# Fitting a minibinder to a GNAT acetyltransferase

The starting design is a 68-residue, three-helix minibinder that lays its second helix against the target, an acetyltransferase (GNAT) domain-containing protein from Carboxydocella. Nothing here is measured: every structure and every effect on binding is a model's prediction.

Target sequence: MLRVREVKSPQTVDYLESIRYCQLMFDLSNYEVREITQKLLDHSLIAPNEMHYLVLKEDEELVGYAVYYYLQDLQLAFLDYIGILPAFQSQGYGARLYQAMLQEIRQQHPEAQGLIMEVKSTDDDFDRRCRFFQRLGASLIDLQSMDVPAKLKESGLVLMIHPFQQDLQLDREMLMRFFRVLARTLWH

Starting binder: MSEEKKKYRKILEKILAQLNEVEEGKQKLTRNLWRAALYYVFILYFIGNLTKEDEELISKVVDKVKSL

Predicted complex (target, then binder):
């Protein structure tokens, strides 16, 4: 039976195993892992924003994990990490995890406007990741309409959005607020 | 410049110093350092009224991120 569960404690087997895979797959430093662990231990560290840690399991076997933030004042979620363990890749589990995550976000936050993710344009798998998110309902955020110079567009940062509201439009001011909140949440 | 812009310039200069340490092998380019560099570049750009000094700082950070 395929099921998604939220991890509430960093002391669970599900967290200890999945965070190891996350660290290896995204080349995270021990410091970055410790920050995720601390946010699970103490939700006040980023309040009123939230970090949610999900695991995908088939029967009792770990299949994948996802880490997302909910940015309360913006009513936007941000997908930090999503991964499927190597043995389960290319079998549709990524789409199942992504869809279950969207259901969790919308159930917990009916007011949520959408989900933002970033894709690094210099990564070898950039096109595959963009197609993955696009097939599931995300689209590229058009930075050209916001008069962003070519140098900044070539930085390697690409943003995508999966809207939950039909009339959601990101403008320059909303994107600036997003960067302010996210930078404070992720880096000191 | 405004107090807000001064704040973000100071943060971005601190980030540039850390990126220089990465280039020198003194620390690793973490995903969060990479992200912070670009997010604060975008913030400074979106505030607007960029001086030549602002544009030079942005250029230095972006070039460093791309080269690392």
């Amino acid at each position: 039976m395929l099921r998604v569960r939220e991890v509430k404690s960093p002391q669970t087997v599900d967290y200890l195993e999945s965070i190891r895979y996350c660290q290896l797959m995204f080349d995270l430093s021990n410091y970055e892992v410790r920050e995720i662990t601390q946010k699970l231990l103490d939700h006040s560290l980023i309040a009123p924003n939230e970090m949610h840690y999900l695991v995908l399991k088939e029967d009792e076997e770990l299949v994948g994990y996802a880490v997302y933030y909910y940015l309360q004042d913006l009513q936007l979620a941000f997908l930090d990490y999503i991964g499927i363990l190597p043995a389960f890749q290319s079998q549709g589990y990524g789409a199942r995890l992504y869809q279950a995550m969207l259901q969790e976000i919308r159930q917990q936050h009916p007011e949520a406007q959408g989900l933002i993710m970033e894709v690094k344009s210099t990564d070898d798998d950039f096109d595959r990741r963009c197609r993955f998110f696009q097939r599931l309902g995300a689209s590229l955020i058009d930075l050209q309409s916001m008069d962003v110079p070519a140098k900044l567009k070539e930085s390697g940062l690409v943003l995508m959005i999966h809207p939950f509201q039909q009339d959601l439009q990101l403008d320059r001011e909303m994107l600036m607020r997003f960067f302010r909140v996210l930078a404070r949440t992720l880096w000191h | 410049m405004s107090e807000e812009k001064k704040k973000y310039r100071k943060i971005l200069e601190k980030i540039l110093a850390q990126l220089n340490e990465v280039e020198e092998g003194k620390q690793k380019l973490t995903r969060n350092l990479w992200r912070a560099a670009l997010y604060y570049v975008f913030i400074l750009y979106f505030i607007g009224n960029l001086t030549k000094e602002d544009e030079e700082l942005i250029s230095k950070v972006v070039d460093k991120v791309k080269s690392l």

Near the beginning of helix 2, binder R35 pairs with target D80 and E118. Farther along, binder Y39, F42, I43 and F46 cover a hydrophobic surface around target F179. Helix 1 reaches target R180 and W187, while helix 3 passes target K151.

Each candidate is compared with the parent sequence, meaning the best design so far. All mutations are in the binder.

## The flanks of the central helix

Can you tell how binding shifts, if at all, with S59D in helix 3?

Result: Predicted binding stays about the same. Serine's hydrogen bond to target K151 becomes a salt bridge. Binder D63 already pairs with that lysine, so another acid may add little. The parent sequence stays.

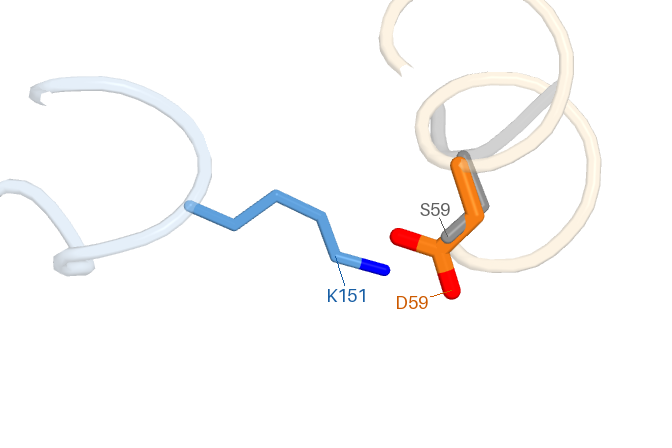
S59D beside target K151, with the old side chain in gray, the new one in orange and the target in blue. Only one of the repeated predictions is pictured each time, with dashes for its possible hydrogen bonds; only those that persist from model to model count as bonds in the text.

If T30R is made in the loop before helix 2, does binding suffer?

Result: No, it is predicted to hold steady. Threonine rests against target E32, and arginine forms a salt bridge with it. Binder N32 meanwhile loses its backbone hydrogen bond to that glutamate, perhaps cancelling any gain. T30 remains.

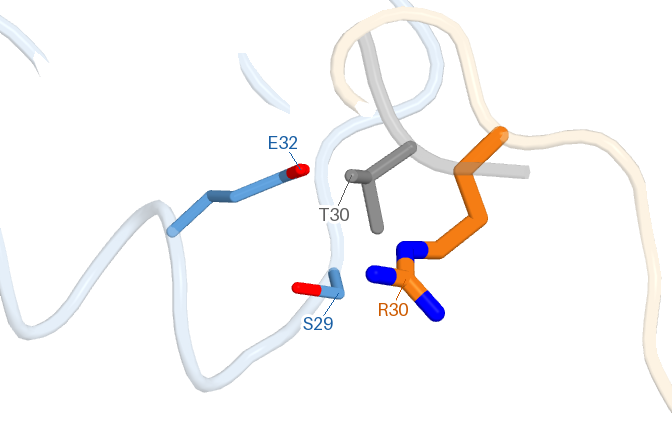
T30R with target S29 and E32.

Does V65F, in helix 3, help or hurt?

Result: Neither, in the model. Valine only grazes target S155, and phenylalanine finds no lasting partner. A larger hydrophobic group seems to offer little when it has no target surface to cover, and it is not kept.

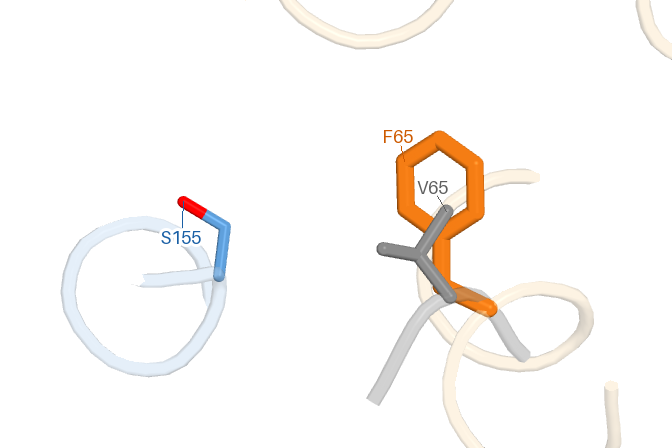
V65F near target S155.

How does binding shift, if at all, with L33N/V41Y/S59W, spanning helices 2 and 3?

Result: The prediction shifts far downward. Position 33 gives up a faint contact with target W187. Binder Y41 still meets target L152, but binder Y45 no longer does, and W59 leans on target K151 without serine's hydrogen bond. The large rings may crowd this edge, or asparagine may weaken the helix. No single mutation can be blamed, and all are dropped.

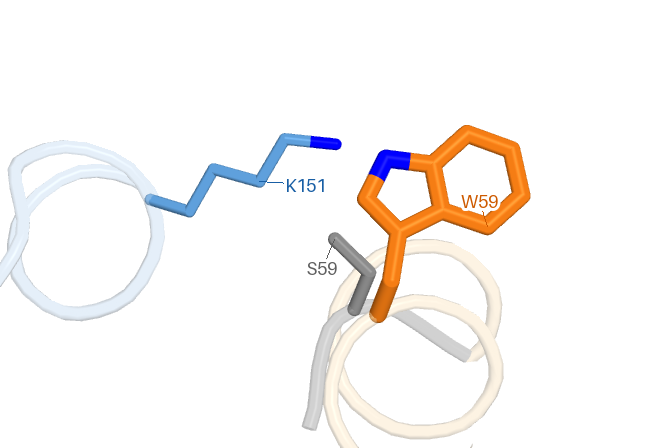
S59W against target K151.

Would binding suffer with L33Y alone?

Result: No, computed binding holds about level. Tyrosine makes no steady contact in place of leucine's light brush with target W187, suggesting that this contact matters little. The starting design remains the parent sequence.

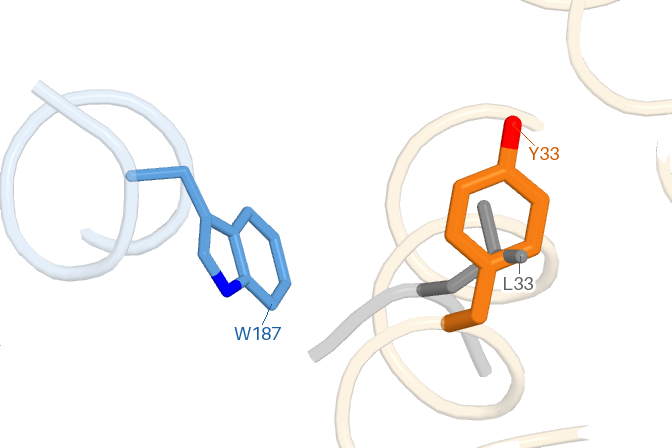
L33Y near target W187.

## Around the target's E118 and E154

Does W34R, in helix 2, help or hurt?

Result: It helps predicted binding. Tryptophan lies against target K120, G156 and L157. Arginine stays beside K120, despite their like charges, and forms a salt bridge with target E118. Binder R31 also gains a salt bridge to target D80 and a hydrogen bond to target Y81. The benefit could come from the new charge or from clearing a bulky ring out of a polar region. W34R enters the parent sequence.

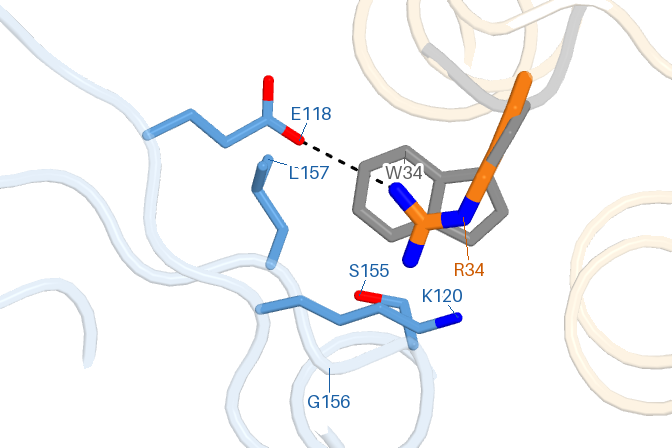
W34R among target E118, K120, S155, G156 and L157.

Can you say how binding moves with K66I, near the end of helix 3?

Result: It hardly moves in the prediction. In this parent sequence, lysine forms a salt bridge with target E154, whereas isoleucine simply rests against target E154 and S155. Water competes for charges at an interface's rim, which may explain the even trade. K66 stays.

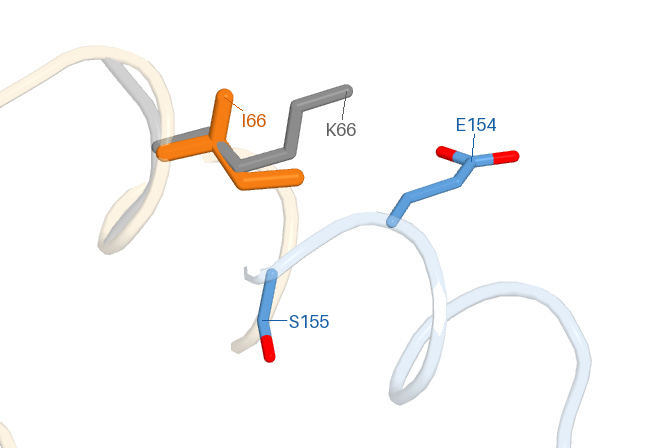
K66I with target E154 and S155.

## Along the face of helix 2

If A36M/F42Y/Y45V is made, does binding suffer?

Result: No, it is expected to hold steady. Methionine keeps alanine's contact with target W187, and Y42 keeps most of phenylalanine's partners, including target L157 and F179. V45 still touches target P149 and L152, adding target V148 and a backbone hydrogen bond to target R172. The hydrophobic surface apparently stays covered. The candidate is not carried forward.

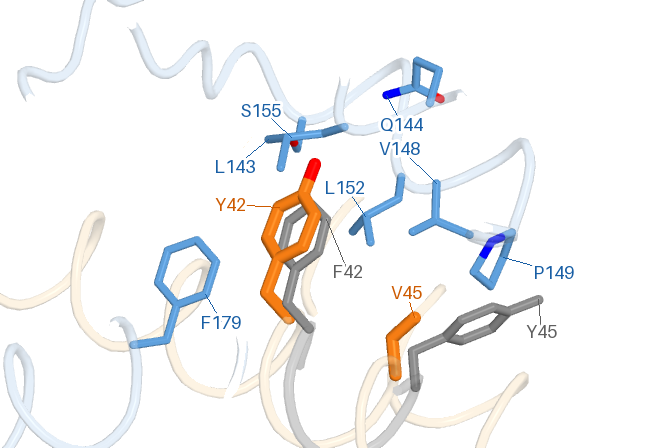
F42Y and Y45V amid target residues including L143, V148, P149, L152 and F179.

Does I15L/R31Q/R35A, in helices 1 and 2, help or hurt?

Result: It hurts predicted binding badly. Alanine cannot make R35's salt bridges to target D80 and E118. Q31 finds hydrogen bonds to target K120 and the backbone of target F26, but loses arginine's hold on target D80 and Y81. L15 lets go of target W187. Leaving the acidic patch without these arginines is a plausible cause, though no mutation is isolated. The parent sequence stands.

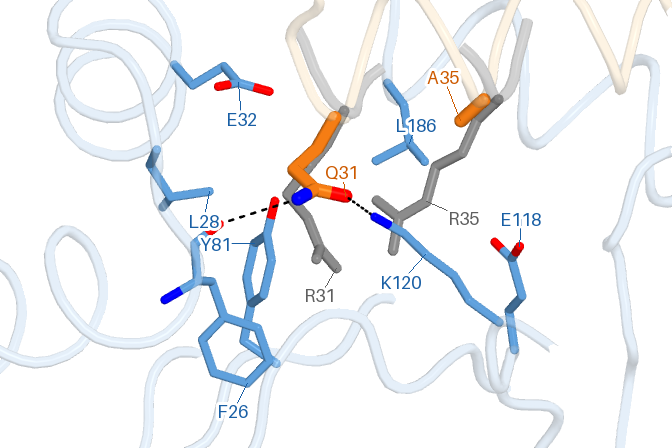
R31Q and R35A with target residues including F26, Y81, E118 and K120.

## The target's C-terminal end

Which way, if any, does binding shift with Y8W/L38Y/Y40D?

Result: It shifts steeply downward in the model. In helix 1, W8 still touches target R180 but loses tyrosine's hydrogen bond. In helix 2, Y38 meets target S155 as leucine does, while D40 exchanges contact with target A183 and W187 for a salt bridge to target R184. Binder R31 and R34 also lose their salt bridges. The new charge pair seems a poor substitute for all this, and none of the mutations is kept.

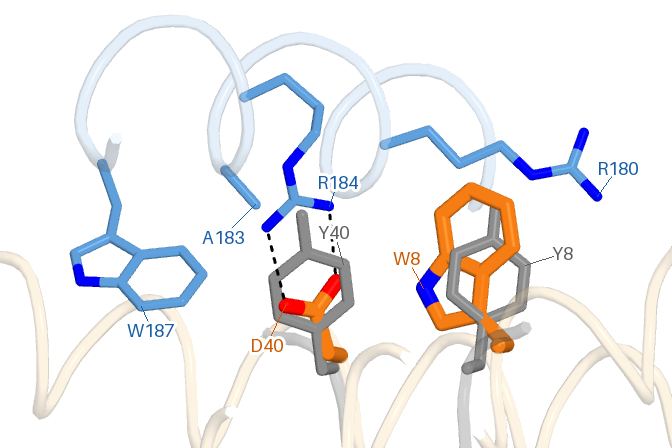
Y40D and Y8W with target R180, A183, R184 and W187.

Would N32S, early in helix 2, make binding suffer?

Result: Yes, binding is predicted to suffer. Asparagine touches target L186 and hydrogen-bonds to its backbone. Serine bonds to target E32 and W187 instead, and binder Y8 and I15 lose their contacts with target R180 and W187. The shorter side chain may seat the binder differently, at helix 1's expense. N32 stays.

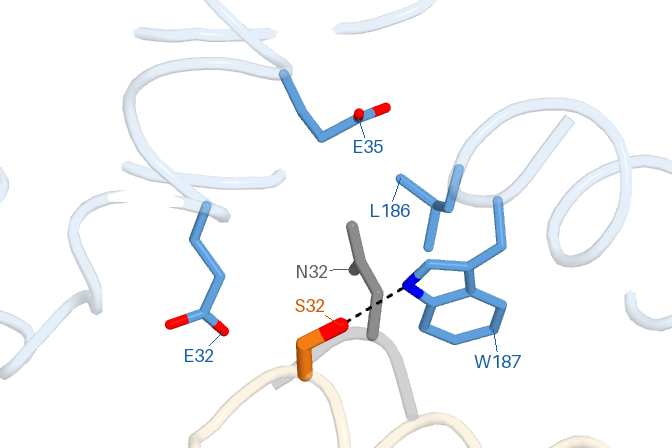
N32S among target E32, E35, L186 and W187.

## From the target's P149 to its S155

Does V41T/Y45V/S59D, in helices 2 and 3, help or hurt?

Result: It helps, by the model's estimate. T41 preserves valine's contact with target L152. V45 keeps target P149, trades target L152 for V148 and gains a backbone hydrogen bond to target R172. D59 turns a marginal contact with target K151 into a salt bridge, and binder F46 now reaches target M146 and V148.

A smaller residue at 45 may let the helix settle closer to this target loop. Yet S59D alone and the earlier candidate containing Y45V both come out level, and V41T is untested alone, so the credit belongs to the set. All three join the parent sequence.

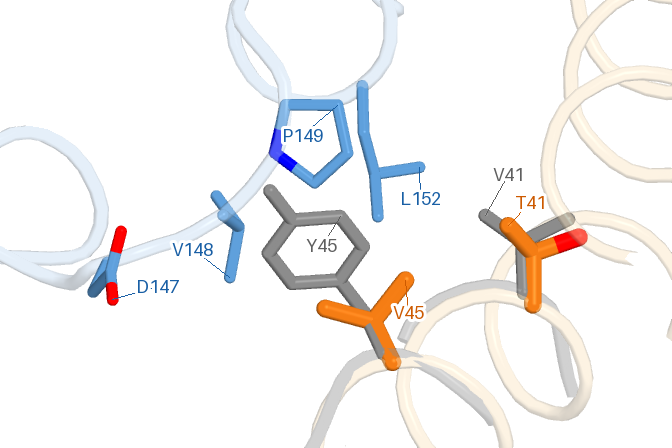
Y45V and V41T beside target D147, V148, P149 and L152.

Can you tell how binding shifts with R34A?

Result: Modelled binding stays about where it is. In this parent sequence, R34 has already lost its salt bridge to target E118. It lies against target K120 and hydrogen-bonds to the backbone of target S155. Alanine gives up these contacts but also removes a like-charge pairing. This suggests that the earlier gain may owe more to removing tryptophan than to adding arginine. R34 is retained.

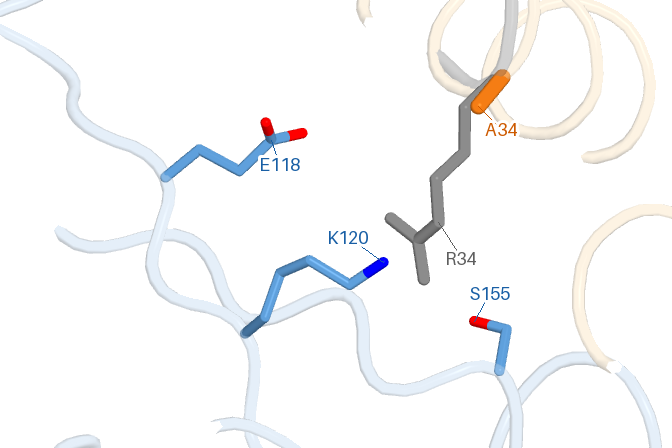
R34A with target E118, K120 and S155.

## Charges across the interface

If T30S/L38E/D59E is made, does binding suffer?

Result: Yes, predicted binding suffers greatly. In the loop, S30 hydrogen-bonds to target E32, which threonine merely touches. E38 leaves target S155 for a salt bridge with target K120, and the longer acid at 59 loses target K151. Binder I15 also parts from target W187. Replacing leucine with a charge may cost more in shed water than the salt bridge repays, though the effects cannot be separated. The candidate is set aside.

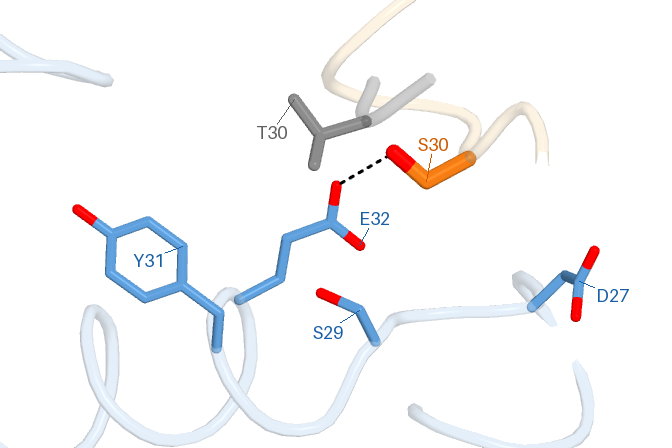
T30S near target D27, S29, Y31 and E32.

Does R35N/F46K/D63E help or hurt?

Result: It hurts severely in the prediction. The model cannot place this candidate reliably, so only the old contacts offer clues. Binder R35 pairs with target D80 and E118, F46 nestles among target M146, V148, L175, M176 and F179, and D63 pairs with target K151. Removing a charge from the acidic patch while putting one into the hydrophobic pocket plausibly loosens both ends of helix 2. The parent sequence is unchanged.

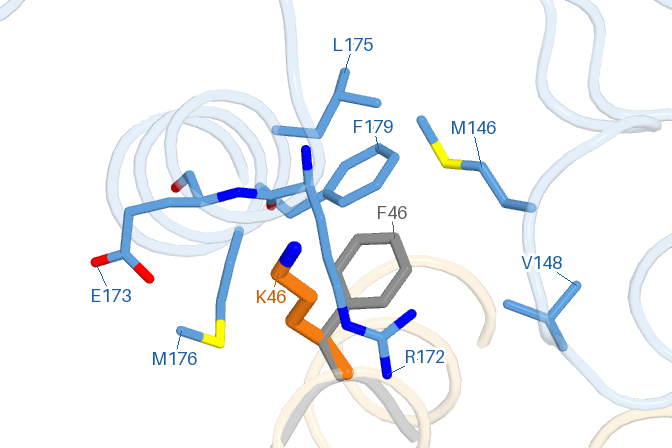
F46K, laid onto the parent sequence's pose, with target residues including M146, V148, R172, L175, M176 and F179.

## The whole interface

The best design carries W34R/V41T/Y45V/S59D. It is predicted to bind far better than the starting design, and its interface is modelled with confidence.

Final binder: MSEEKKKYRKILEKILAQLNEVEEGKQKLTRNLRRAALYYTFILVFIGNLTKEDEELIDKVVDKVKSL

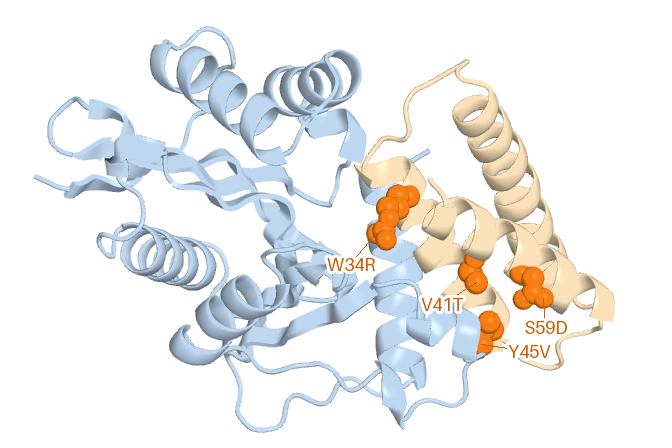
The final complex, with the target in pale blue, the binder in pale orange and side chains that differ from the start as orange spheres.

The predictions favor a central helix with two kinds of chemistry. At one end, binder R31 and R35 face the acidic patch of target D80 and E118, and asparagine at 32 holds the backbone of target L186. Farther along, aromatic or hydrophobic side chains at binder 39, 42, 43 and 46 surround target F179, while Y40 covers target A183 and W187.

At binder position 34, arginine is favored over tryptophan, though alanine does about as well in the final background. The compact T41 and V45 are favored as a set with D59, which joins binder D63 at target K151. The single mutations at binder 30, 33, 65 and 66 make little predicted difference.

The predictions argue against serine at 32. They also disfavor combinations that strip R35, put charges at 38, 40 or 46, or bring large rings to 41 and 59, although these warnings rest on grouped mutations. A new salt bridge is not enough by itself to promise better predicted binding, so always ask what the old side chain gives up.